Student: What are the two sequences?
The target, a dinitrogenase iron-molybdenum cofactor biosynthesis domain-containing protein from Bacteroidia: MIIAIAANKNNLKALVDPHFGKCNWFCLYDTETHQNSFIENPASQNQENAGCDAAELLLVENISMAVAGRFGSKVVDVFRKNNIQMVIPEIQQTLSEIINHIK
The starting 94-residue minibinder: GEEEEEEEEEEEEEEEELFIFTLEEFIEMKKSPGILEFYEYYKSFQRIEQQFKDSDYYKNFKMMVDIMFIILKMMIRRKKEEREEDEEEEEKKQ

The predicted pose of the binder on its target:
């Protein structure tokens, strides 16, 4: 499955971003191949609907799960309707730490 | 049309949403085969929920799916409590 992790930087030492729609990058991790890649989040610059625009971007990538410090209620609605699981780390963690827990 | 005031609420609120796990909960679920099996059923019914959106029974089906998630969280919590009780017993043996 493909997991999207909100990040401010495009490397695995980055911390999980506290805001799903305002992050600069998403790390896409494939649990079957154990490969990761980064996509830039153009919605981070939006004044309105940044979360919903980011969610739609990730739907195109066929994700099954999203990780961030917080999700807005409209984003939750979109992900619920598309059967995408949301996960929030209770403590500040790096992308590599998240991947190690999920793999 | 959409209401602008609804969009403003979304950005400022941290919510405990029914469909969100903490990372710890997700890890515990994956370690527990029975809980993981129930999770897969929940995901299947969640996917079907949208097929009922125009039905007179949509509210009832949505409530059923919400209850399944609540049960899932309770199962996870019980499993954590069992582990904590085992840790306390091990400490008493020392």
């Amino acid at each position: 499955m493909i997991i999207a992790i909100a990040a401010n930087k495009n490397n695995l030492k980055a911390l999980v971003d506290p805001h799903f729609g305002k992050c600069n990058w998403f790390c896409l991790y494939d649990t079957e191949t154990h490969q990761n890649s980064f996509i830039e989040n153009p919605a981070s610059q939006n004044q309105e609907n940044a979360g919903c625009d980011a969610a739609e971007l990730l739907l195109v990538e066929n994700i099954s799960m999203a990780v961030a410090g917080r999700f807005g209620s409209k984003v939750v609605d979109v992900f619920r309707k598309n059967n995408i699981q949301m996960v929030i780390p209770e403590i500040q963690q790096t992308l590599s730490e998240i991947i190690n827990h999920i793999k | 049309g959409e209401e602008e005031e609804e969009e403003e609420e979304e950005e400022e609120e941290e919510e405990e949403e029914l469909f969100i796990f903490t990372l710890e909960e997700f890890i515990e679920m994956k370690k527990s085969p029975g809980i993981l099996e129930f999770y897969e059923y929940y995901k299947s019914f969640q996917r079907i929920e949208q097929q009922f959106k125009d039905s007179d029974y949509y509210k009832n089906f949505k409530m059923m799916v919400d209850i399944m998630f609540i049960i899932l969280k309770m199962m996870i919590r019980r499993k954590k409590e069992e582990r904590e009780e085992d840790e306390e017993e091990e400490e008493k043996k020392q």

Where do they meet?

Tutor: A short binder strand pairs with the target's backbone at M86 and I88. Binder helices flank it, reaching target M65, V87 and H101 on one side, and R80, N83 and Q85 on the other. All structures and binding effects here are computed from models, not measured.

Student: What do E13→W, E17→Y and V65→G do together?

Tutor: Predicted binding is essentially unchanged. In the binder's first helix, W13 rests against target R70, which glutamate only grazed. Neither old nor new residue engages much at 17 or 65.

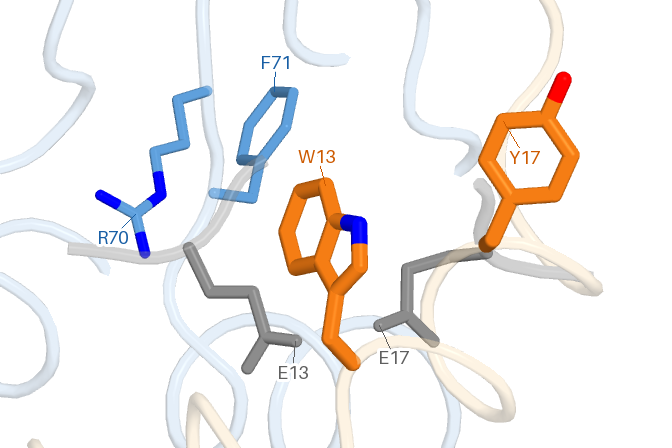
E13→W and E17→Y near target R70 and F71, old binder overlaid on the new pose, with old side chains gray, new ones orange and target residues blue. The close-ups each come from a single predicted structure, whose polar contacts are dashed; the text goes by what most predictions agree on, which may be fewer bonds.

Student: And E15→N with I20→F?

Tutor: This mutant is predicted to diminish binding. Position 15 stays clear of the target. On the strand, F20 keeps isoleucine's contacts with target M86 and I88 and adds F71 and V76, but binder K43 loses a hydrogen bond to target N83. The ring may be too bulky.

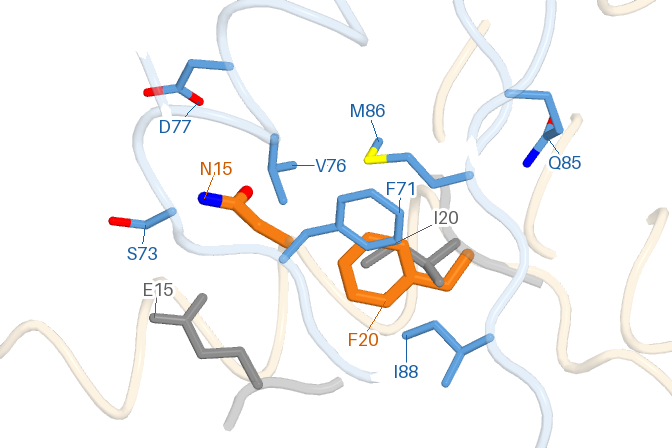
I20→F and E15→N, with target F71, V76, M86 and I88.

Student: E15→F with Q46→R?

Tutor: The prediction stays level. F15 makes no lasting contact. In the third helix, Q46 hardly reached the target, whereas arginine hydrogen-bonds to Q85 and the I84 backbone. However, the pose shifts and binder K43 loses a bond to target N83, perhaps offsetting that.

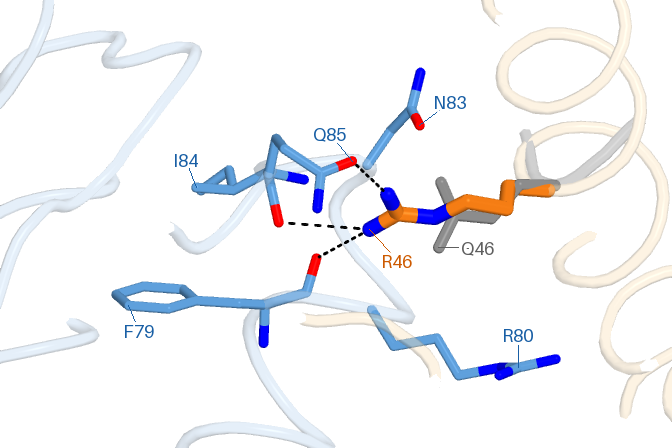
Q46→R, with target N83, I84 and Q85.

Student: How about F21→L with Q46→N?

Tutor: The pair is predicted to boost binding and becomes the baseline. L21 preserves phenylalanine's strand pairing and packing against target Q85. N46 adds hydrogen bonds to target N83 and the R80 backbone, so a short amide seems to fit there, though neither substitution is tested alone.

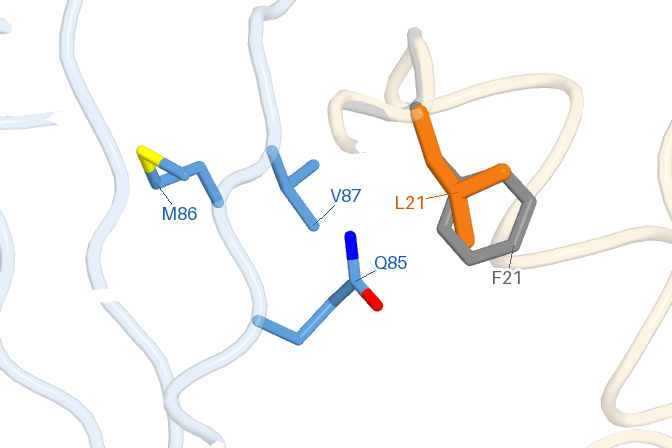
F21→L, with target Q85, M86 and V87.

Student: E16→R with F19→Y?

Tutor: They are predicted to diminish binding. Position 16 remains unengaged. Just before the strand, F19 lay against target R80, I84 and M86. Tyrosine keeps R80 and hydrogen-bonds to N83, while binder N46 loses its bonds to both, suggesting competition for that spot.

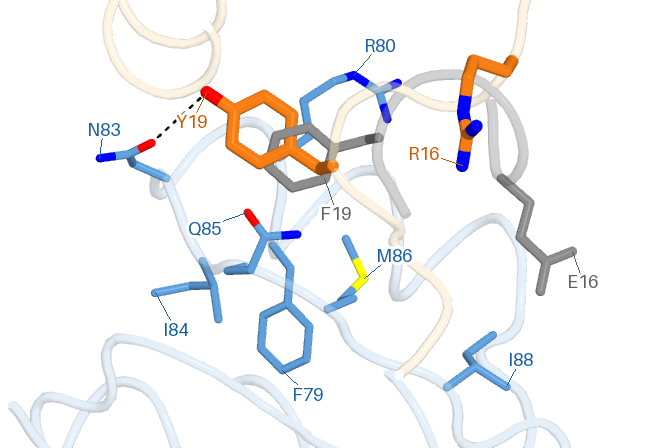
F19→Y and E16→R, with target R80, N83, I84 and M86.

Student: What of E8→A, E11→T and E12→R?

Tutor: Modelled binding hardly moves. These first-helix positions have no stable target contact before or after.

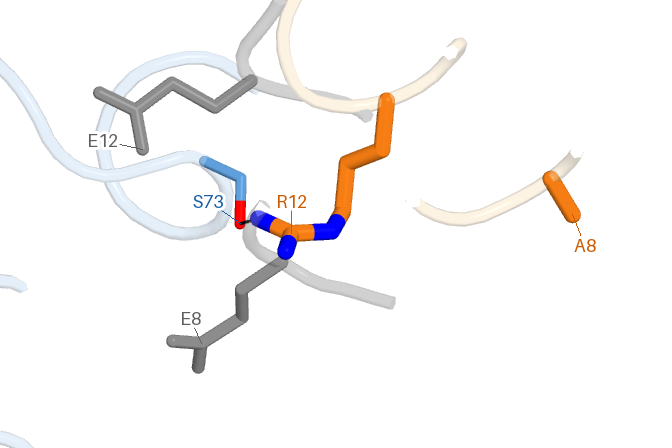
E12→R and E8→A, with target S73, old binder overlaid on the new pose.

Student: L21→A with T22→S?

Tutor: This is predicted to diminish binding sharply. The strand still pairs, and S22 gains a hydrogen bond to target E90, which threonine simply leaned on. But alanine loses leucine's packing against target Q85, plausibly the costlier change.

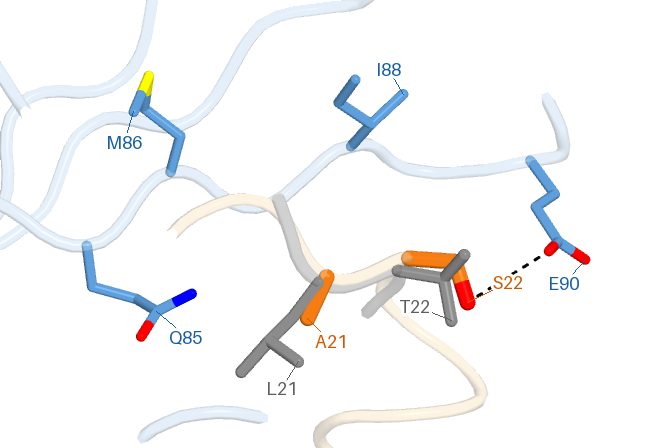
L21→A and T22→S, with target Q85, M86, I88 and E90.

Student: And L21→N with T22→R?

Tutor: They are predicted to diminish binding greatly, and the mutant's placement is too uncertain to read contacts from. Swapping in polar asparagine and long arginine may unsettle the strand that lay against target Q85 and E90.

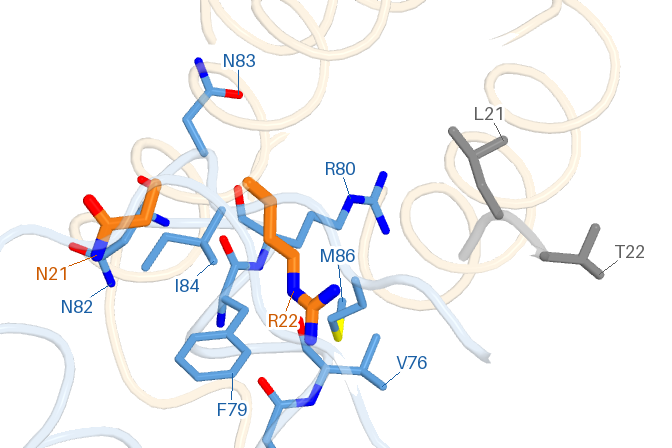
L21→N and T22→R laid onto the baseline pose, with target R80, N83, I84 and M86.

Student: What about F19→Y with F26→Y?

Tutor: Together they are predicted to diminish binding steeply. Y19 again bonds to target N83 as binder N46 lets go. In the second helix, Y26 keeps phenylalanine's contact with target M65 but loses V87. Its hydroxyl may suit that greasy patch poorly.

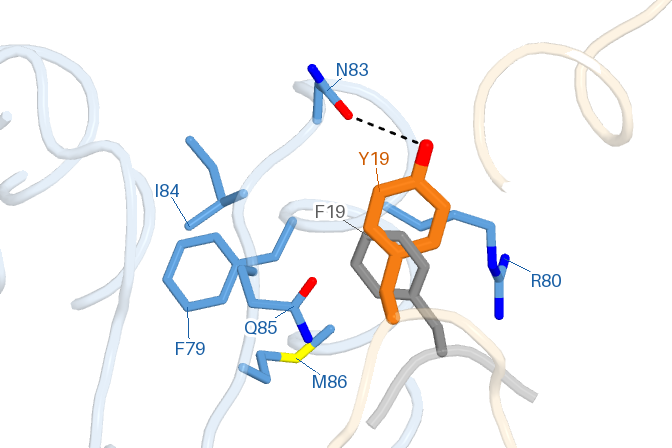
F19→Y, with target R80, N83 and Q85.

Student: E11→K with F26→W?

Tutor: Expected binding is about the same. Position 11 stays out of contact. W26 keeps target M65 and trades V87 for M1, so a larger hydrophobic ring seems tolerated.

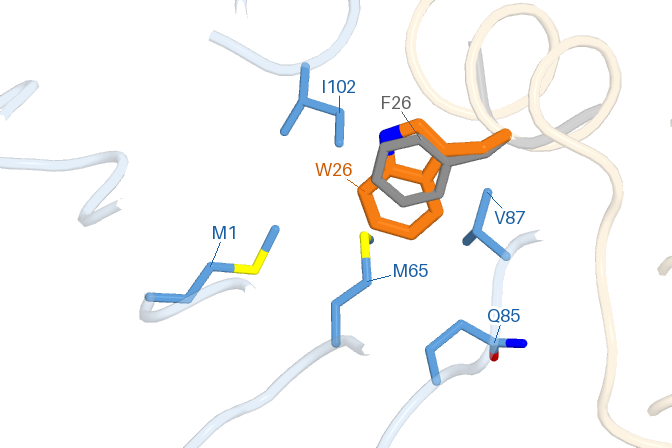
F26→W, with target M1, M65 and V87.

Student: F19→A, F26→I and K30→Y?

Tutor: The trio is predicted to diminish binding severely, with no reliable pose. It removes the rings that met target R80 and M65, plus the lysine bonded to the target's I102 backbone. The blame cannot be apportioned.

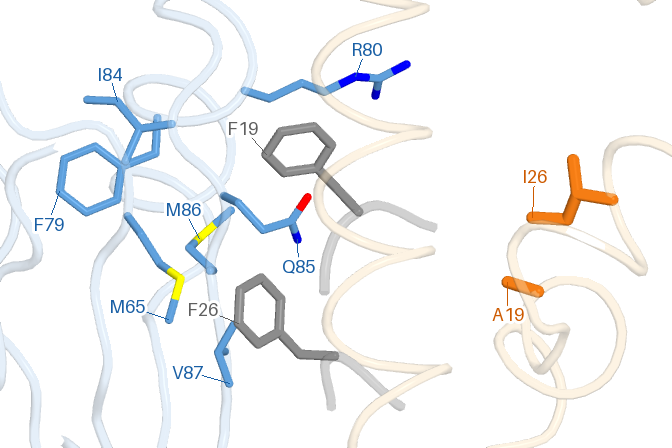
F19→A and F26→I laid onto the baseline pose, with target M65, R80 and V87.

Student: L21→K with I27→A?

Tutor: This mutant is predicted to diminish binding drastically, and its position is uncertain. L21 packed against target Q85, and I27, in the second helix, against H101. Replacing them with a charge and a methyl group probably undermines that packing.

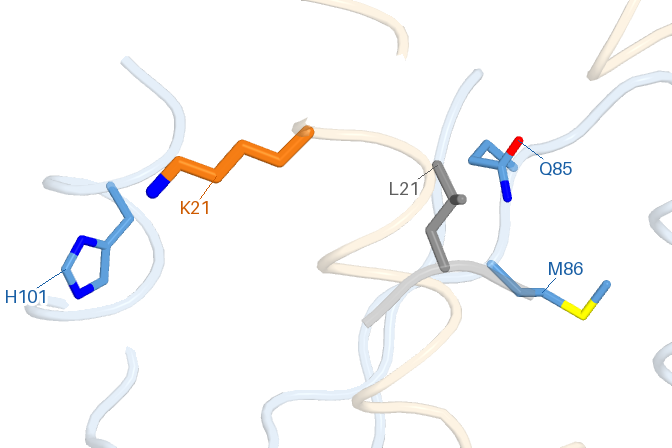
L21→K laid onto the baseline pose, with target Q85, M86 and H101.

Student: What happens with E10→V, F19→G and K43→R?

Tutor: They are predicted to boost binding, giving a new baseline. V10 only brushes target R70. G19 gives up the ring's packing but keeps the backbone bond to target Q85, so the ring appears dispensable here. In the third helix, R43 bonds to both the backbone and side chain of target N83, where lysine had a lone backbone link. That may help, though nothing isolates it.

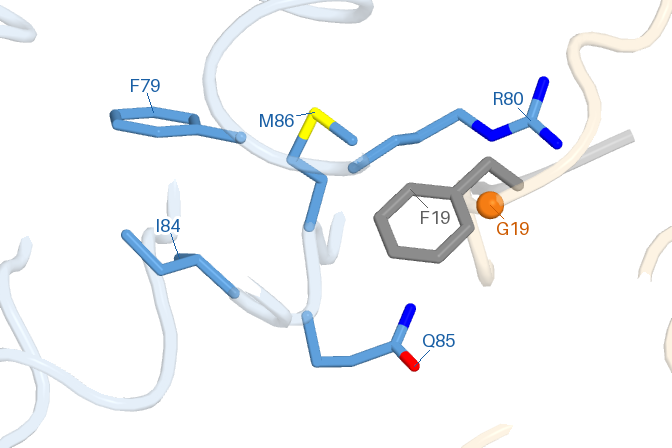
F19→G, with target R80, I84, Q85 and M86.

Student: I20→V with K30→R?

Tutor: Predicted binding holds steady. V20 retains target M86 and I88 and adds V76. R30 keeps lysine's bond to the target's I102 backbone and also lies against that residue. Both swaps preserve the chemistry.

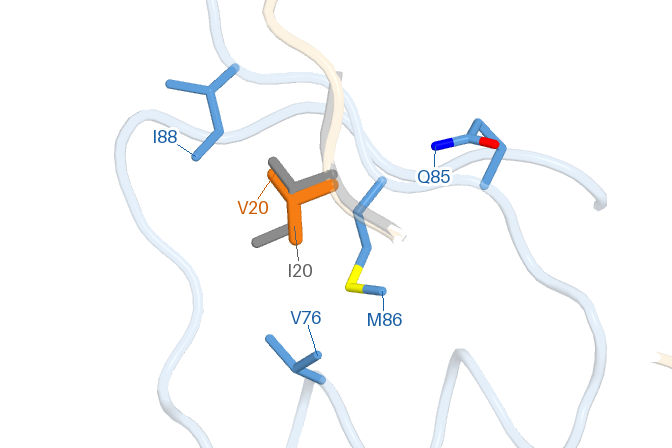
I20→V, with target V76, M86 and I88.

Student: G1→F, L21→Y and R47→N?

Tutor: These are predicted to diminish binding heavily. Position 1 remains free. Y21 still pairs and packs like leucine, but N47, in the third helix, largely loses arginine's contact with target N83. Binder G19 also loses its bond to target Q85, and R43 a bond to N83. The damage could stem from either 21 or 47.

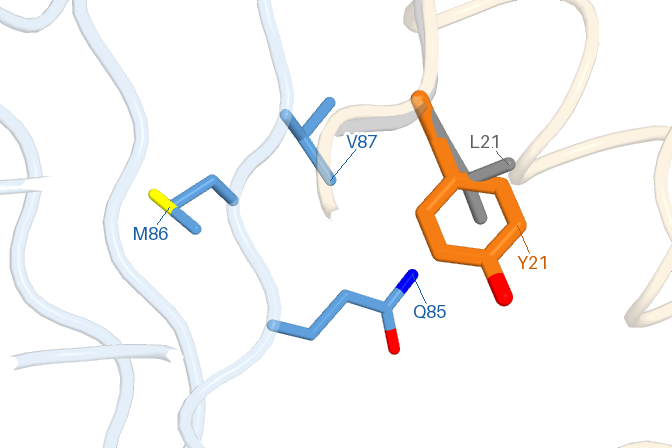
L21→Y, with target Q85, M86 and V87.

Student: E5→M, G19→R and K62→E?

Tutor: The mutant is predicted to diminish binding substantially. M5 loses glutamate's bond to the target's G51 backbone. E62 removes a like charge near target R80 but gains no partner, while R19 places another positive charge against it. The pose shifts and binder N46 loses its R80 backbone bond, possibly through crowding or repulsion.

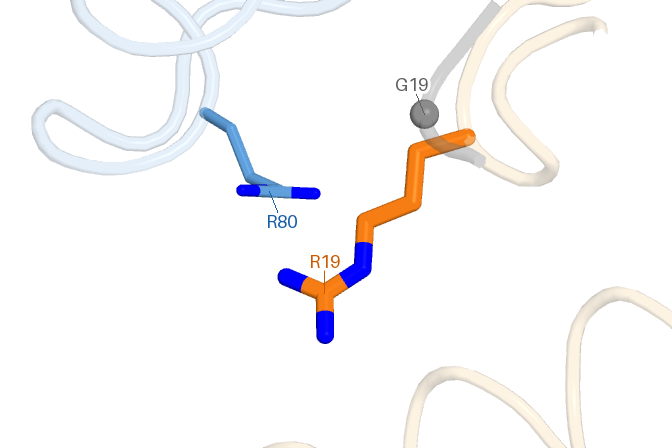
G19→R, with target R80.

Student: E24→S with R43→H?

Tutor: This pair is predicted to boost binding and is carried forward as the baseline. At the start of the second helix, E24 sat near the like charge of target E90. Serine hydrogen-bonds to it instead, and binder T22 joins in. H43 keeps bonding to target N83, adds Q85 and packs against both, although binder Y39 loses its Q85 bond. Either substitution could contribute.

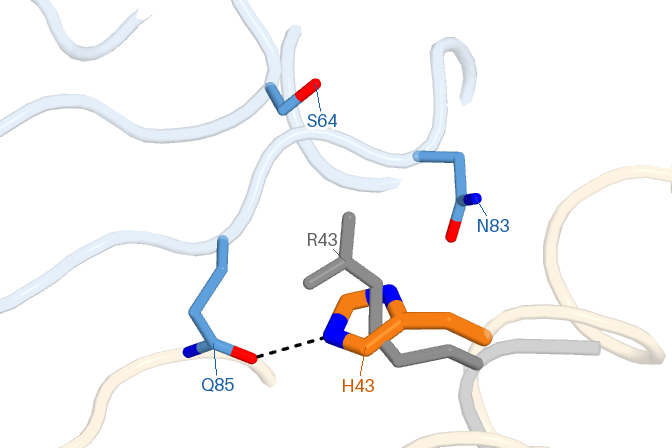
R43→H, with target S64, N83 and Q85.

Student: And I20→V with K30→R on this baseline?

Tutor: Computed binding again shows no real change. V20 adds target V76. R30 bonds to the backbone of target H101 and I102 rather than I102 and K103, and packs against I102 as binder F26 loses that contact.

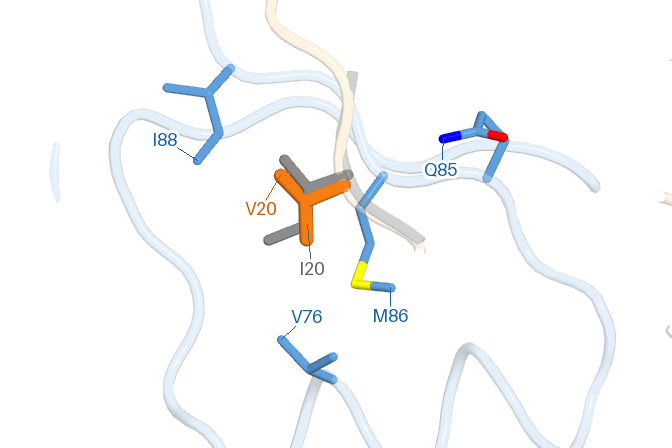
I20→V, with target V76, Q85, M86 and I88.

Student: Which design comes out best?

Tutor: The one carrying E10→V, F19→G, F21→L, E24→S, K43→H and Q46→N. It is predicted to bind far better than the start, with a confidently modelled interface.
Its sequence: GEEEEEEEEVEEEEEEELGILTLSEFIEMKKSPGILEFYEYYHSFNRIEQQFKDSDYYKNFKMMVDIMFIILKMMIRRKKEEREEDEEEEEKKQ

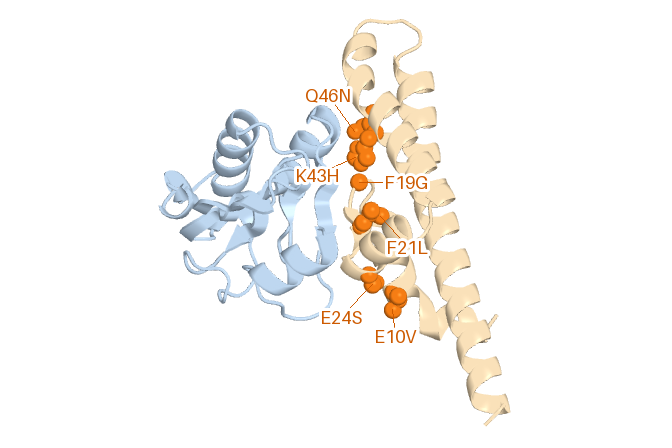
The final complex, target pale blue and binder pale orange, with side chains that differ from the start as orange spheres.

Student: So what does this target want from a binder?

Tutor: The predictions favor backbone pairing with target M86 and I88, using isoleucine or valine at binder position 20 and leucine at 21. Beside the strand, they favor hydrophobic L23, I27 and phenylalanine or tryptophan at 26, covering the target's M65, V87 and H101 patch. Lysine or arginine at 30 reaches the target's terminal backbone.

The polar edges favor compact hydrogen-bonding side chains: binder H43 and N46 around target N83, and T22 and S24 at target E90. Binder R47 rests on target N83, D66 keeps its salt bridge to target R80, and glycine suffices at 19.

Since substitutions came in groups, the warnings are tentative. The predictions disfavor tyrosine or arginine at 19, phenylalanine at 20, tiny or polar residues at 21, tyrosine at 26, and an acidic side chain beside target E90.